# Side-Chain Swaps in a Nanobody against an SDR Family Oxidoreductase

An arginine stands on a helix of the target, an SDR family oxidoreductase, and close to it runs a second helix that mixes small alanines with acidic glutamates. The binder is a nanobody, a single antibody domain that reaches its target mainly through three loops, CDR1 to CDR3. All structures and binding effects described here are computed, not measured.

Target sequence: MTGSTGRVAIITGSESGIGRAIAVALAEQGCDVGITWYRDEAAGQATAEEVRSLGRRAEVRHLDLTRLPQAADVVDELAESLGGVDVLVNDAGTGHVTPLLDLDLATWRTVLATDLDGAFLCLQRAARRMVAAGRGGRIVNITSVHEHQPRVGAAAYCAAKGGLGLLTRVAAIELAEHGITVNAVAPGEIATPMTGQEDEDPTGPGHERPGVPLRRPGDAREVAAVVAFLASAAAGYVTGASWAVDGGMLQMGPMAGSHLDSDDWRRP

Starting nanobody sequence: QVQLQESGGGLVQAGGSLRLSCAASGSLARFYAVGWYRQAPGKQREFVAISVKERASYAGSVKGRFTISRDNAKNTVYLQMNSLEPEDTAVYYCNVHSDSKTYWGQGTQVTVSA

Computed backbone of the complex, before any changes:
């Protein structure tokens, strides 16, 4: 599609996985795309080339959310290179699984810095630019089903994602007067595509998930499709929402007919 | 898991040509992108070429001289290097990209003498 005016989208954590799928989906909608990478520069460059193969501009920057507040300068740098920012997707983050009684403060702080403070600062930088430009905007925070439900061993992660969920709601209210919508997308379990075997499918046999009503993990592109809708003009009345993309996982519990006759649910 | 093995490097005079090959231990068709990087002594590894969906992009310093290609039936990535210059001297690495991971080869030395 070459007939539409290009918007600029910045997706943090877009070297691979969900973030890469979002970058591609927004390029397919006609966005020029800002891409960040943390550990794998070559993967970030490959995402950029994929965007360019769709006829769009791509810019790539390193993003290390342990170096706050300076790391958030990446939003300004990408916006300057691409001529603005119309969509921000916060997908960069990390997880950590440790029993609560063994979780040290340093690990706790690292997860919060990366998954909450970093998202806040990137949101703030993008929102300031959107306000100054006067064209409205779209902000989508990638959270998790653990924004809404706990997981054994994920205390810091759940705290960060829960906080990001409520921050989304505050930002939605405050930024509405500027025509900016702010929403969360909460993925459930998303399969990593298998590599090295051409006939394997992350949603095929052997990937069953008994706690997921749709009976499979999701694909990154299924998350990306929802993000792309929320980033579009058609979603202009949706703000402050948290949309699960989880195959029904958040609806499971004892009253839903789940089986609680083993301890499998107690381990990560 | 895929393993990558480069070959075809060596010593060549300026103006000459080399063709690098990168053999993959598994199906190459599952990767959305294939590429080449190089590392000269004392320098950081730098981008050379990438191919995505039958389209190729090149670093400015090699554009018009180098061509990336792949043969999925042979599970091999190629880099044809023409009009070589002493500045092209480096260890050349191939890579391939899945949705979530980058795989690297071990590298092959290319030396271009004046």
């Amino acid at each position: 599609m070459t007939g539409s005016t290009g918007r600029v989208a910045i997706i943090t954590g877009s070297e691979s996985g969900i973030g890469r799928a979002i970058a591609v989906a927004l390029a397919e909608q006609g966005c020029d795309v800002g891409i960040t990478w943390y550990r794998d520069e070559a993967a970030g460059q490959a995402t950029a080339e994929e965007v360019r193969s769709l006829g769009r501009r791509a810019e790539v920057r390193h993003l290390d959310l342990t170096r706050l507040p300076q790391a958030a300068d990446v939003v300004d740098e990408l916006a300057e290179s691409l001529g603005g920012v119309d969509v921000l997707v916060n997908d960069a983050g990390t997880g950590h699984v440790t029993p609560l009684l063994d979780l040290d403060l340093a690990t706790w702080r690292t997860v919060l810095a990366t998954d909450l403070d970093g998202a806040f600062l990137c949101l703030q930088r993008a929102a300031r630019r959107m306000v100054a430009a006067g064209r409205g905007g779209r902000i989508v925070n990638i959270t998790s089903v653990h924004e809404h439900q706990p997981r054994v061993g994920a205390a810091a992660y759940c705290a960060a994602k829960g906080g990001l969920g409520l921050l989304t709601r505050v930002a939605a209210i405050e930024l509405a007067e500027h025509g900016i919508t702010v929403n969360a997308v909460a993925p459930g379990e998303i399969a990593t595509p298998m590599t090295g075997q051409e006939d394997e499918d992350p949603t095929g046999p052997g990937h069953e998930r008994p706690g997921v009503p749709l009976r499979r993990p999701g694909d990154a592109r299924e998350v990306a499709a929802v993000v792309a809708f929320l980033a579009s003009a058609a979603a202009g009345y949706v703000t402050g929402a948290s949309w699960a993309v989880d195959g029904g996982m958040l609806q499971m519990g004892p009253m839903a007919g789940s089986h609680l006759d083993s301890d499998d649910w107690r381990r990560p | 898991q895929v393993q990558l093995q480069e070959s075809g490097g060596g010593l060549v005079q300026a103006g000459g040509s080399l063709r690098l090959s990168c053999a993959a231990s598994g199906s190459l068709a599952r990767f959305y992108a294939v590429g080449w990087y190089r590392q000269a002594p004392g320098k950081q590894r730098e981008f050379v070429a990438i191919s995505v969906k039958e389209r190729a992009s090149y670093a400015g310093s090699v554009k018009g001289r180098f061509t990336i290609s792949r043969d999925n039936a042979k599970n091999t990535v190629y880099l044809q290097m023409n009009s070589l210059e002493p500045e092209d001297t480096a260890v050349y690495y191939c890579n391939v990209h899945s949705d979530s991971k980058t795989y690297w080869g071990q590298g092959t030395q290319v030396t271009v003498s004046a």

Numbering runs sequentially along each chain, not by an antibody scheme. The arginine is the target's Arg20. In the starting design, the binder's Asp99 (CDR3) forms a salt bridge with it and Tyr32 (CDR1) hydrogen-bonds to it. The binder's Ile50, Val52 and Ser57 (CDR2) meet the target's glutamate-bearing helix, and His97 (CDR3) covers its alanines. Each mutant below is built on the running best, which is at first this starting design.

## Valine in place of Arg30, glutamine in place of Ser100

Arg30, in CDR1, lies against the target's Glu198, while Ser100, in CDR3, grazes the loops around Gly17 and Pro193. Once the double mutant is adopted, the binder is predicted to bind the target far more loosely, and the running best stands. The model gives no dependable placement, so new contacts cannot be read. Valine lacks the positive charge that suits Glu198, which may contribute.

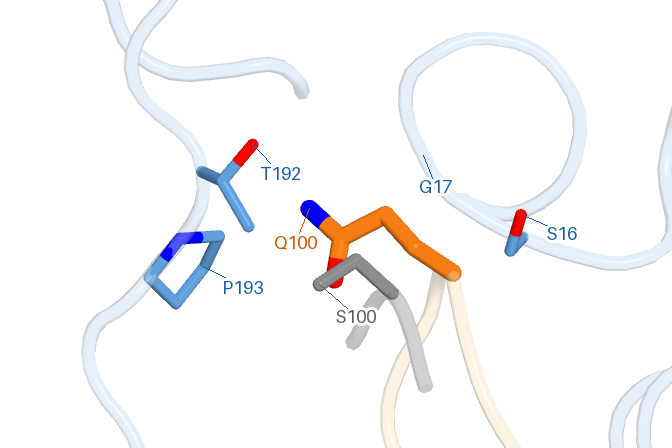
Glutamine in place of Ser100, laid onto the earlier design's pose, with the old side chain gray, the new one orange and the target's Ser16, Gly17, Thr192 and Pro193 blue. Only one of the repeated predictions is pictured each time, with dashes for its possible hydrogen bonds; the text goes by what most predictions agree on, which may be fewer bonds.

## Serine in place of Arg55, glycine in place of Ser98, phenylalanine in place of Tyr103

Arg55, in CDR2, hydrogen-bonds to the backbone of the target's Ser53. In CDR3, Ser98 brushes Thr195 and Tyr103 has no steady contact. Provided all three swaps are present, the binder's hold on the target is expected to loosen greatly; the running best is kept. No trustworthy interface emerges for this mutant, and the modest contacts of the old residues do not explain so large a loss.

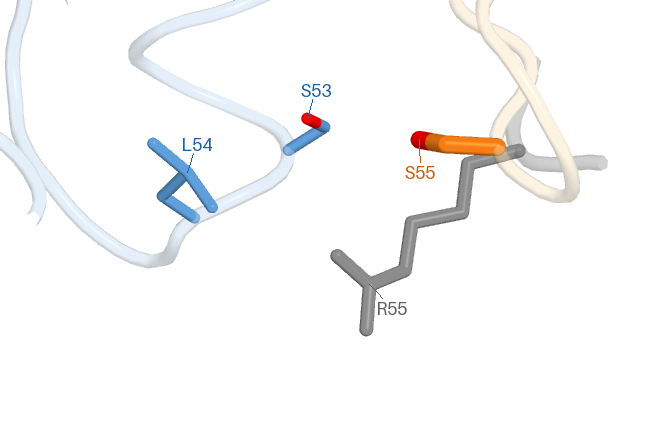
Serine in place of Arg55, laid onto the earlier design's pose, with the target's Ser53 and Leu54.

## Asparagine in place of Arg30, glutamine in place of Tyr32, threonine in place of Ser98

Arg30 again starts against Glu198 and Ser98 beside Thr195. Tyr32 hydrogen-bonds to the target's Arg20 and also lies on Ala46 and Glu50. Following the three swaps, the modelled complex is much less stable, and the running best is unchanged. The binding arrangement is too uncertain to interpret. Asparagine, like valine before it, removes the positive charge near Glu198, a plausible part of the loss.

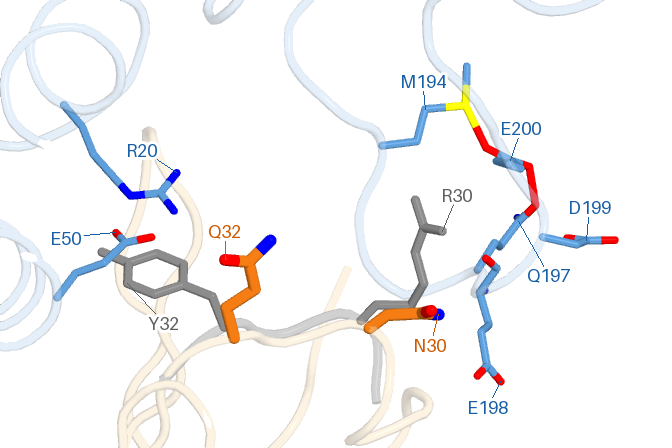
Glutamine in place of Tyr32 and asparagine in place of Arg30, laid onto the earlier design's pose, with the target's Arg20, Glu50, Met194, Gln197, Glu198, Asp199 and Glu200.

## Histidine in place of Val52, tyrosine in place of Asp99, histidine in place of Tyr103

Val52, in CDR2, rests on the target's Glu49 and Glu50. Asp99 holds Arg20 by a salt bridge, shares a backbone-to-backbone hydrogen bond with Gly17 and touches Pro193. Tyr103 makes no steady contact. Predicted binding of the target after these swaps deteriorates severely, so none is carried forward. The mutant's contacts cannot be resolved. Tyrosine has no negative charge to pair with Arg20, which probably matters.

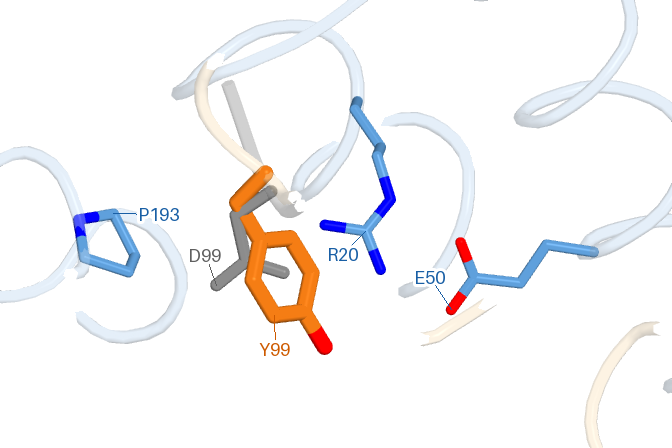
Tyrosine in place of Asp99, laid onto the earlier design's pose, with the target's Arg20, Glu50 and Pro193.

## Valine in place of Ser57, arginine in place of Asp99

Ser57, in CDR2, hydrogen-bonds to the target's Glu49, and Asp99 is the salt-bridge partner of Arg20. Once this double mutant is adopted, the binder is predicted to bind the target far more loosely, leaving the running best in place. Its pose is not reliable enough to list contacts. Arginine at 99 would set like charges against each other at Arg20, a likely source of repulsion.

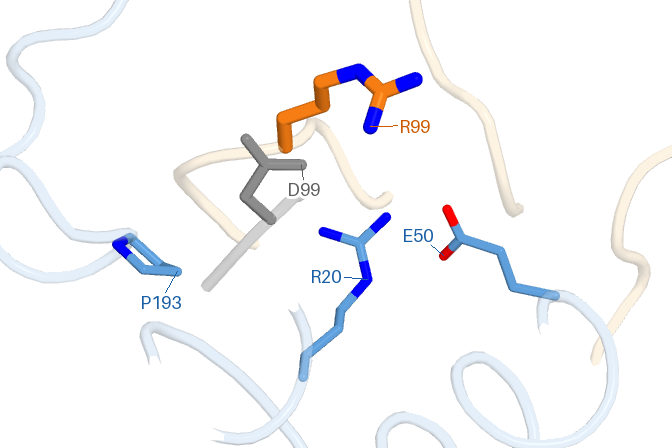
Arginine in place of Asp99, with the target's Arg20, Glu50 and Pro193.

## Glycine in place of Ala29, valine in place of Phe31, glutamate in place of Val52

Ala29 and Phe31, both in CDR1, have no steady target contact, whereas Val52 lies on Glu49 and Glu50. Provided the three swaps are present, the binder's hold on the target is expected to loosen greatly, and the running best remains. No well-defined interface is predicted. Glutamate at 52 would place a negative charge beside two others, so repulsion is a reasonable suspicion.

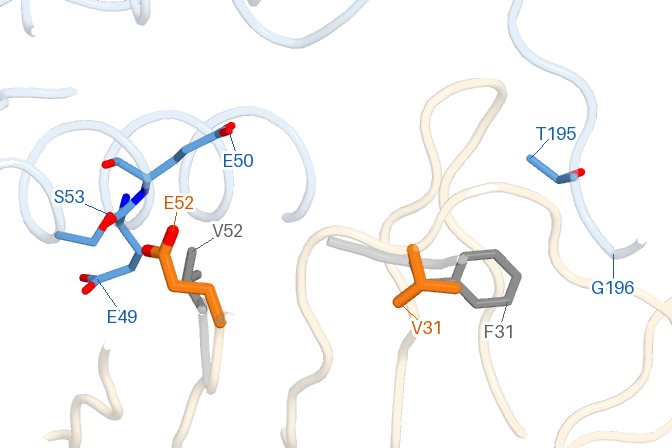
Glutamate in place of Val52 and valine in place of Phe31, laid onto the earlier design's pose, with the target's Glu49, Glu50, Ser53, Thr195 and Gly196.

## Leucine in place of Phe31, aspartate in place of Ser100

Phe31 does not steadily touch the target, and Ser100 only skims Ser16, Gly17, Thr192 and Pro193. Following the two swaps, the modelled complex is much less stable; the running best holds its place. The new side chains cannot be placed with confidence, and the slight contacts of the old ones leave the result unexplained.

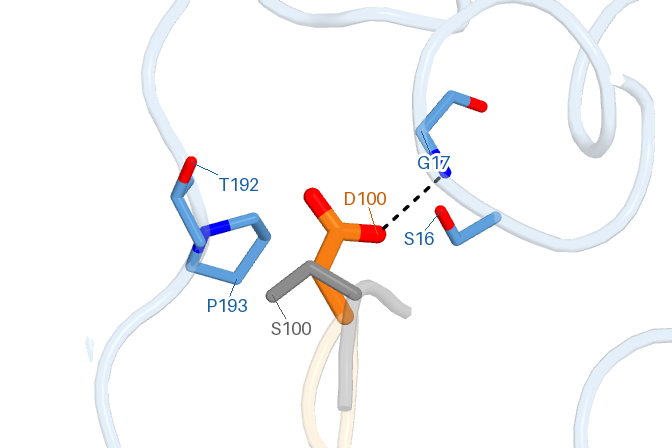
Aspartate in place of Ser100, with the target's Ser16, Gly17, Thr192 and Pro193.

## Asparagine in place of Ser27, histidine in place of Tyr32

Ser27, in CDR1, lightly touches the target's Glu198, and Tyr32 sits among Arg20, Ala46 and Glu50. Predicted binding of the target after this pair of swaps deteriorates, though less drastically than in the mutants above, and the running best is retained. The predicted arrangement is again unclear, and the old contacts do not show which swap is responsible.

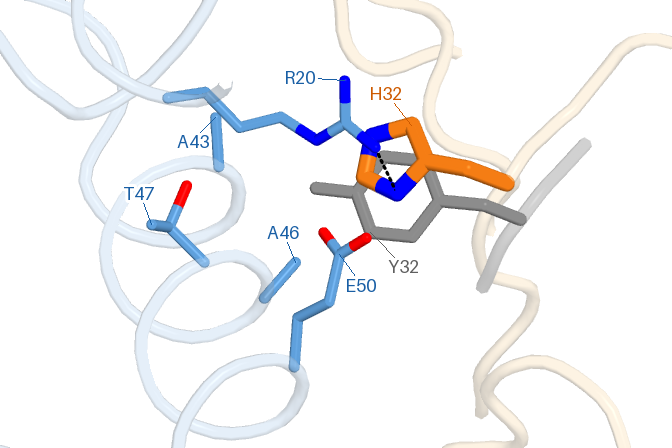
Histidine in place of Tyr32, with the target's Arg20, Ala43, Ala46, Thr47 and Glu50.

## Tyrosine in place of Arg30, arginine in place of Ala33

Arg30 lies against Glu198, and Ala33, also in CDR1, just reaches the target's Ala46. Once both swaps are adopted, the binder is predicted to bind the target far more loosely, and the running best persists. No contacts can be assigned securely. A long, charged arginine may crowd the spot where two alanines meet.

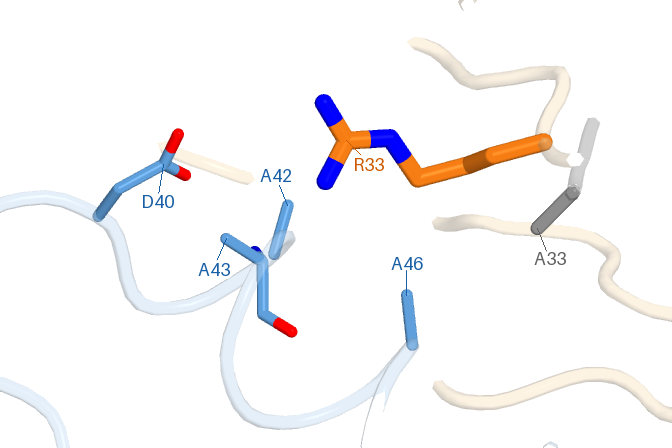
Arginine in place of Ala33, with the target's Asp40, Ala42, Ala43 and Ala46.

## Isoleucine in place of Phe31, arginine in place of Ser98

Phe31 has no steady contact with the target, and Ser98 makes a marginal one with Thr195. Provided this pair is present, the binder's hold on the target is expected to loosen greatly, so the running best is not replaced. The model settles on no credible pose, and such sparse original contacts offer no clear reason.

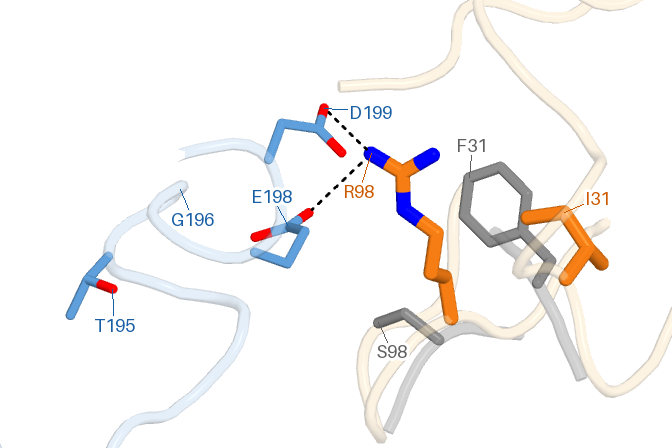
Arginine in place of Ser98 and isoleucine in place of Phe31, with the target's Thr195, Gly196, Glu198 and Asp199.

## Lysine in place of Ser27, aspartate in place of Tyr32, methionine in place of Asn95

Ser27 is at the edge of Glu198, Tyr32 contacts Arg20, Ala46 and Glu50, and Asn95, in CDR3, lightly meets Ala42. Following these swaps, the modelled complex is much less stable, and the running best stays. Its interface is not defined well enough to read. Aspartate could repel the nearby Glu50, although Arg20 is also close, so this reason is tentative.

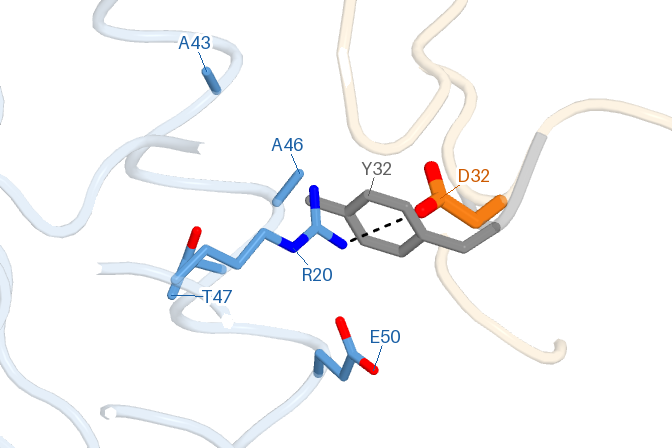
Aspartate in place of Tyr32, with the target's Arg20, Ala43, Ala46, Thr47 and Glu50.

## Arginine in place of Tyr32, serine in place of Ala56, valine in place of His97

Tyr32 again starts on Arg20, Ala46 and Glu50. Ala56, in CDR2, has no steady contact, and His97 covers Ala42 and Ala46. Predicted binding of the target after the three swaps improves greatly, and the mutant becomes the running best, carrying all three forward. Arg32 forms a salt bridge with Glu50 and hydrogen bonds to Thr47 and the backbone of Glu15, despite lying near the like-charged Arg20. Val97 covers Ala42, Ala43 and Ala46, and Ser56 touches Glu49 lightly. Elsewhere, Arg30 gains a salt bridge with Asp199, while Asp99 loses its backbone bond to Gly17. The opposite charges of Arg32 and Glu50 probably help, but the swaps' shares cannot be separated.

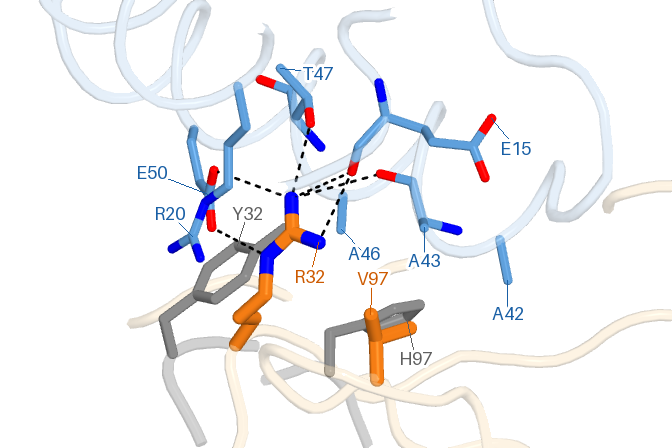
Arginine in place of Tyr32 and valine in place of His97, with the target's Glu15, Arg20, Ala42, Ala43, Ala46, Thr47 and Glu50.

## Isoleucine in place of Leu28, tyrosine in place of Arg32, leucine in place of Val52

Leu28, in CDR1, has no steady contact; Arg32 has the polar contacts just described; Val52 now rests on Glu49 alone. Once this triple mutant is adopted, the binder is predicted to bind the target more loosely, and the running best keeps Arg32. Tyr32 regains Ala46 and hydrogen-bonds to Glu50, and Leu52 reaches both Glu49 and Glu50, but Ile28 adds nothing. Arg30 loses its salt bridge with Asp199. The loss of arginine's charge beside Glu50 may outweigh the added packing.

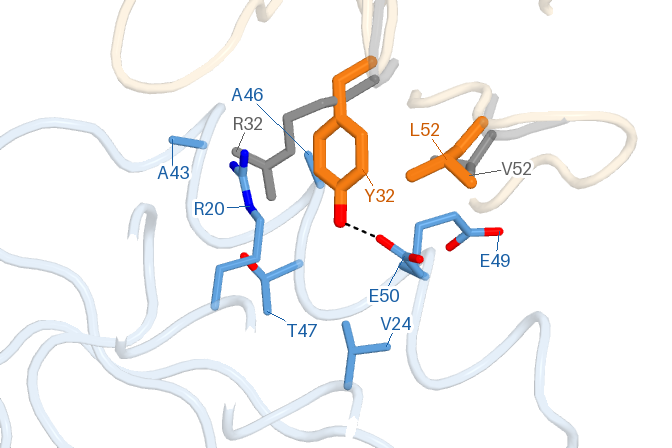
Tyrosine in place of Arg32 and leucine in place of Val52, with the target's Arg20, Val24, Ala43, Ala46, Thr47, Glu49 and Glu50.

## Threonine in place of Val52, serine in place of Arg55

Val52 lies on Glu49, and Arg55 now rests on the target's Arg52 and Ser53. Provided both swaps are present, the binder's hold on the target is expected to tighten, and the pair joins the running best. Thr52 keeps its place on Glu49. Ser55 hydrogen-bonds to Glu49 and still touches Ser53, the backbone of Ser56 also bonds to Glu49, and Ser57 adds a hydrogen bond to Arg52. Removing a positive charge from beside the target's Arg52 may ease repulsion, though neither swap is isolated.

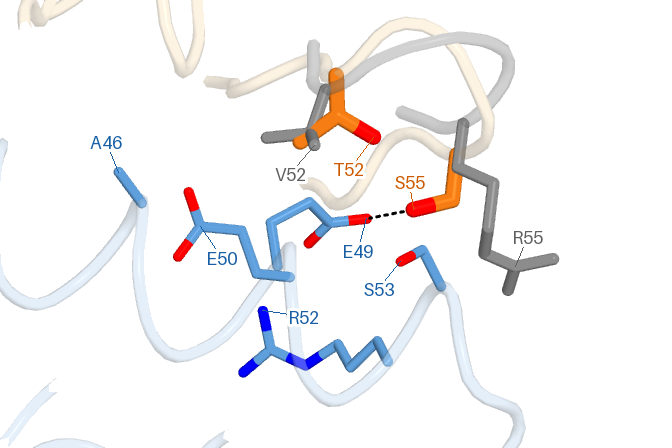
Serine in place of Arg55 and threonine in place of Val52, with the target's Ala46, Glu49, Glu50, Arg52 and Ser53.

## Alanine in place of Ser57, glycine in place of Asn95, arginine in place of Ser100

Ser57 hydrogen-bonds to Glu49 and Arg52, and Asn95 slightly touches Ala42. Ser100 now lies on Pro193 and hydrogen-bonds to Thr195 and Glu198. Following the three swaps, the modelled complex is much less stable, and the running best is untouched. The mutant yields no interpretable interface. Alanine has no hydroxyl with which to replace the bonds of Ser57, a probable contribution.

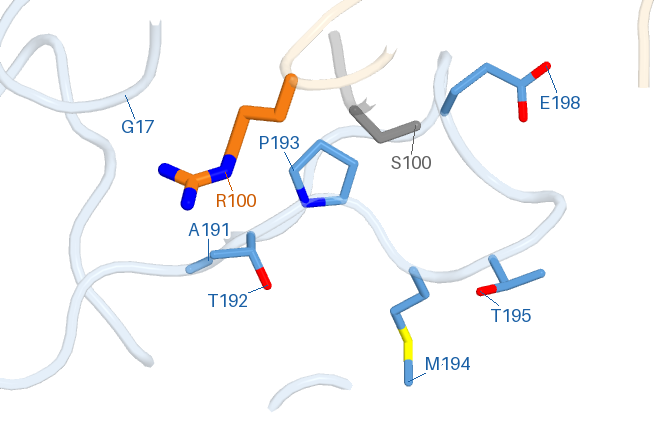
Arginine in place of Ser100, with the target's Gly17, Ala191, Thr192, Pro193, Met194, Thr195 and Glu198.

## Glutamate in place of Thr52, asparagine in place of Ser55, valine in place of Ser100

Thr52 rests on Glu49, Ser55 hydrogen-bonds to that same glutamate, and Ser100 bonds to Thr195 and Glu198. Predicted binding of the target after these swaps deteriorates severely, so the three serine and threonine residues stay. The contacts that replace theirs are not predicted with confidence. Glutamate at 52 again invites repulsion from Glu49.

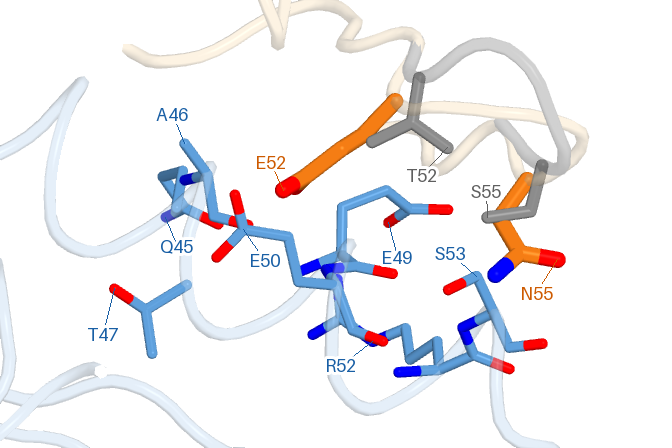
Glutamate in place of Thr52 and asparagine in place of Ser55, laid onto the earlier design's pose, with the target's Gln45, Ala46, Thr47, Glu49, Glu50, Arg52 and Ser53.

## Leucine in place of Arg32, tyrosine in place of Lys101, tyrosine in place of Thr102

Arg32 pairs with Glu50 and bonds to Thr47 and the Glu15 backbone. In CDR3, Lys101 lies on Thr195, and Thr102 hydrogen-bonds to Asp40 while touching Ala42. Once this mutant is adopted, the binder is predicted to bind the target far more loosely, and the running best survives. Its geometry remains unresolved. Leucine cannot supply the charge or hydrogen bonds of Arg32, which likely costs binding.

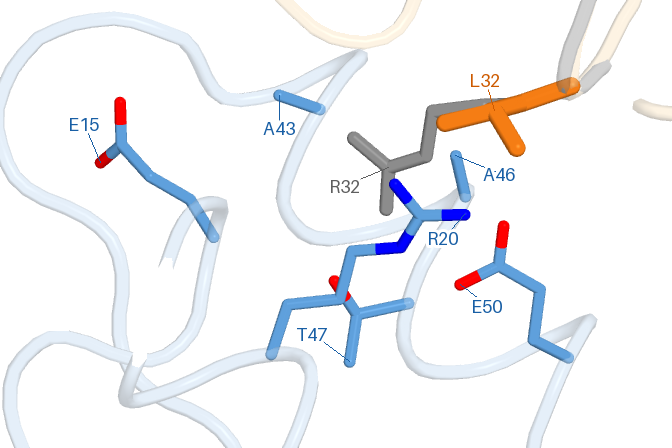
Leucine in place of Arg32, laid onto the earlier design's pose, with the target's Glu15, Arg20, Ala43, Ala46, Thr47 and Glu50.

## The best design overall

The best design is the mutant that adds Thr52 and Ser55 to Arg32, Ser56 and Val97. It is predicted to bind far more tightly than the starting nanobody, with a confidently modelled interface.

Final nanobody sequence: QVQLQESGGGLVQAGGSLRLSCAASGSLARFRAVGWYRQAPGKQREFVAISTKESSSYAGSVKGRFTISRDNAKNTVYLQMNSLEPEDTAVYYCNVVSDSKTYWGQGTQVTVSA

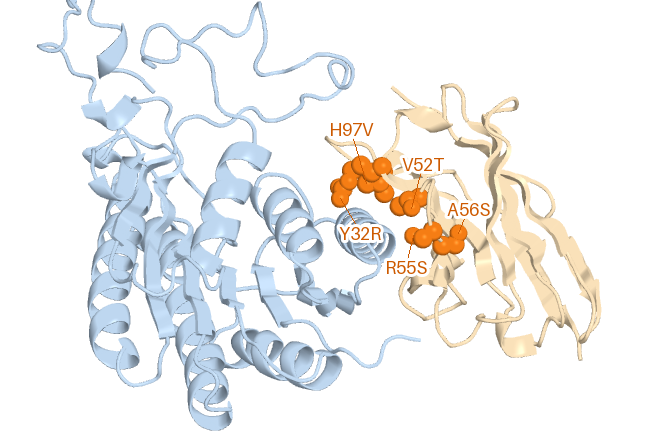
The whole final complex, with the target pale blue, the binder pale orange and the side chains that differ from the start shown as orange spheres.

## What this target wants from a binder

The predictions favor a binder that answers the target's charges. Position 99 calls for a negative side chain to pair with Arg20; both mutants that replace Asp99 fare far worse, though each carries other swaps. Position 32 favors arginine, which reaches Glu50, Thr47 and Glu15, over the tyrosine, glutamine, histidine, aspartate and leucine tried there, again always in company.

Facing Glu49, the predictions favor small, polar CDR2 residues: threonine at 52 and serines at 55, 56 and 57. Serine at 55 appears in one much weaker mutant and one stronger one, so its value depends on context or on its companions. Glutamate at 52 is best avoided, having accompanied a large loss both times. Against the target's alanines, a compact valine at 97 and the original Ala33 suit the surface.

At the other edge, Ser100 and Thr102 supply hydrogen bonds, and every mutant altering either is predicted to be far weaker. Arg30 also looks worth keeping near Glu198, since none of its uncharged replacements accompanies a gain. Phe31 is a caution: it makes no steady contact, yet each mutant that changes it fares far worse, and neither the contacts nor the grouped swaps reveal why.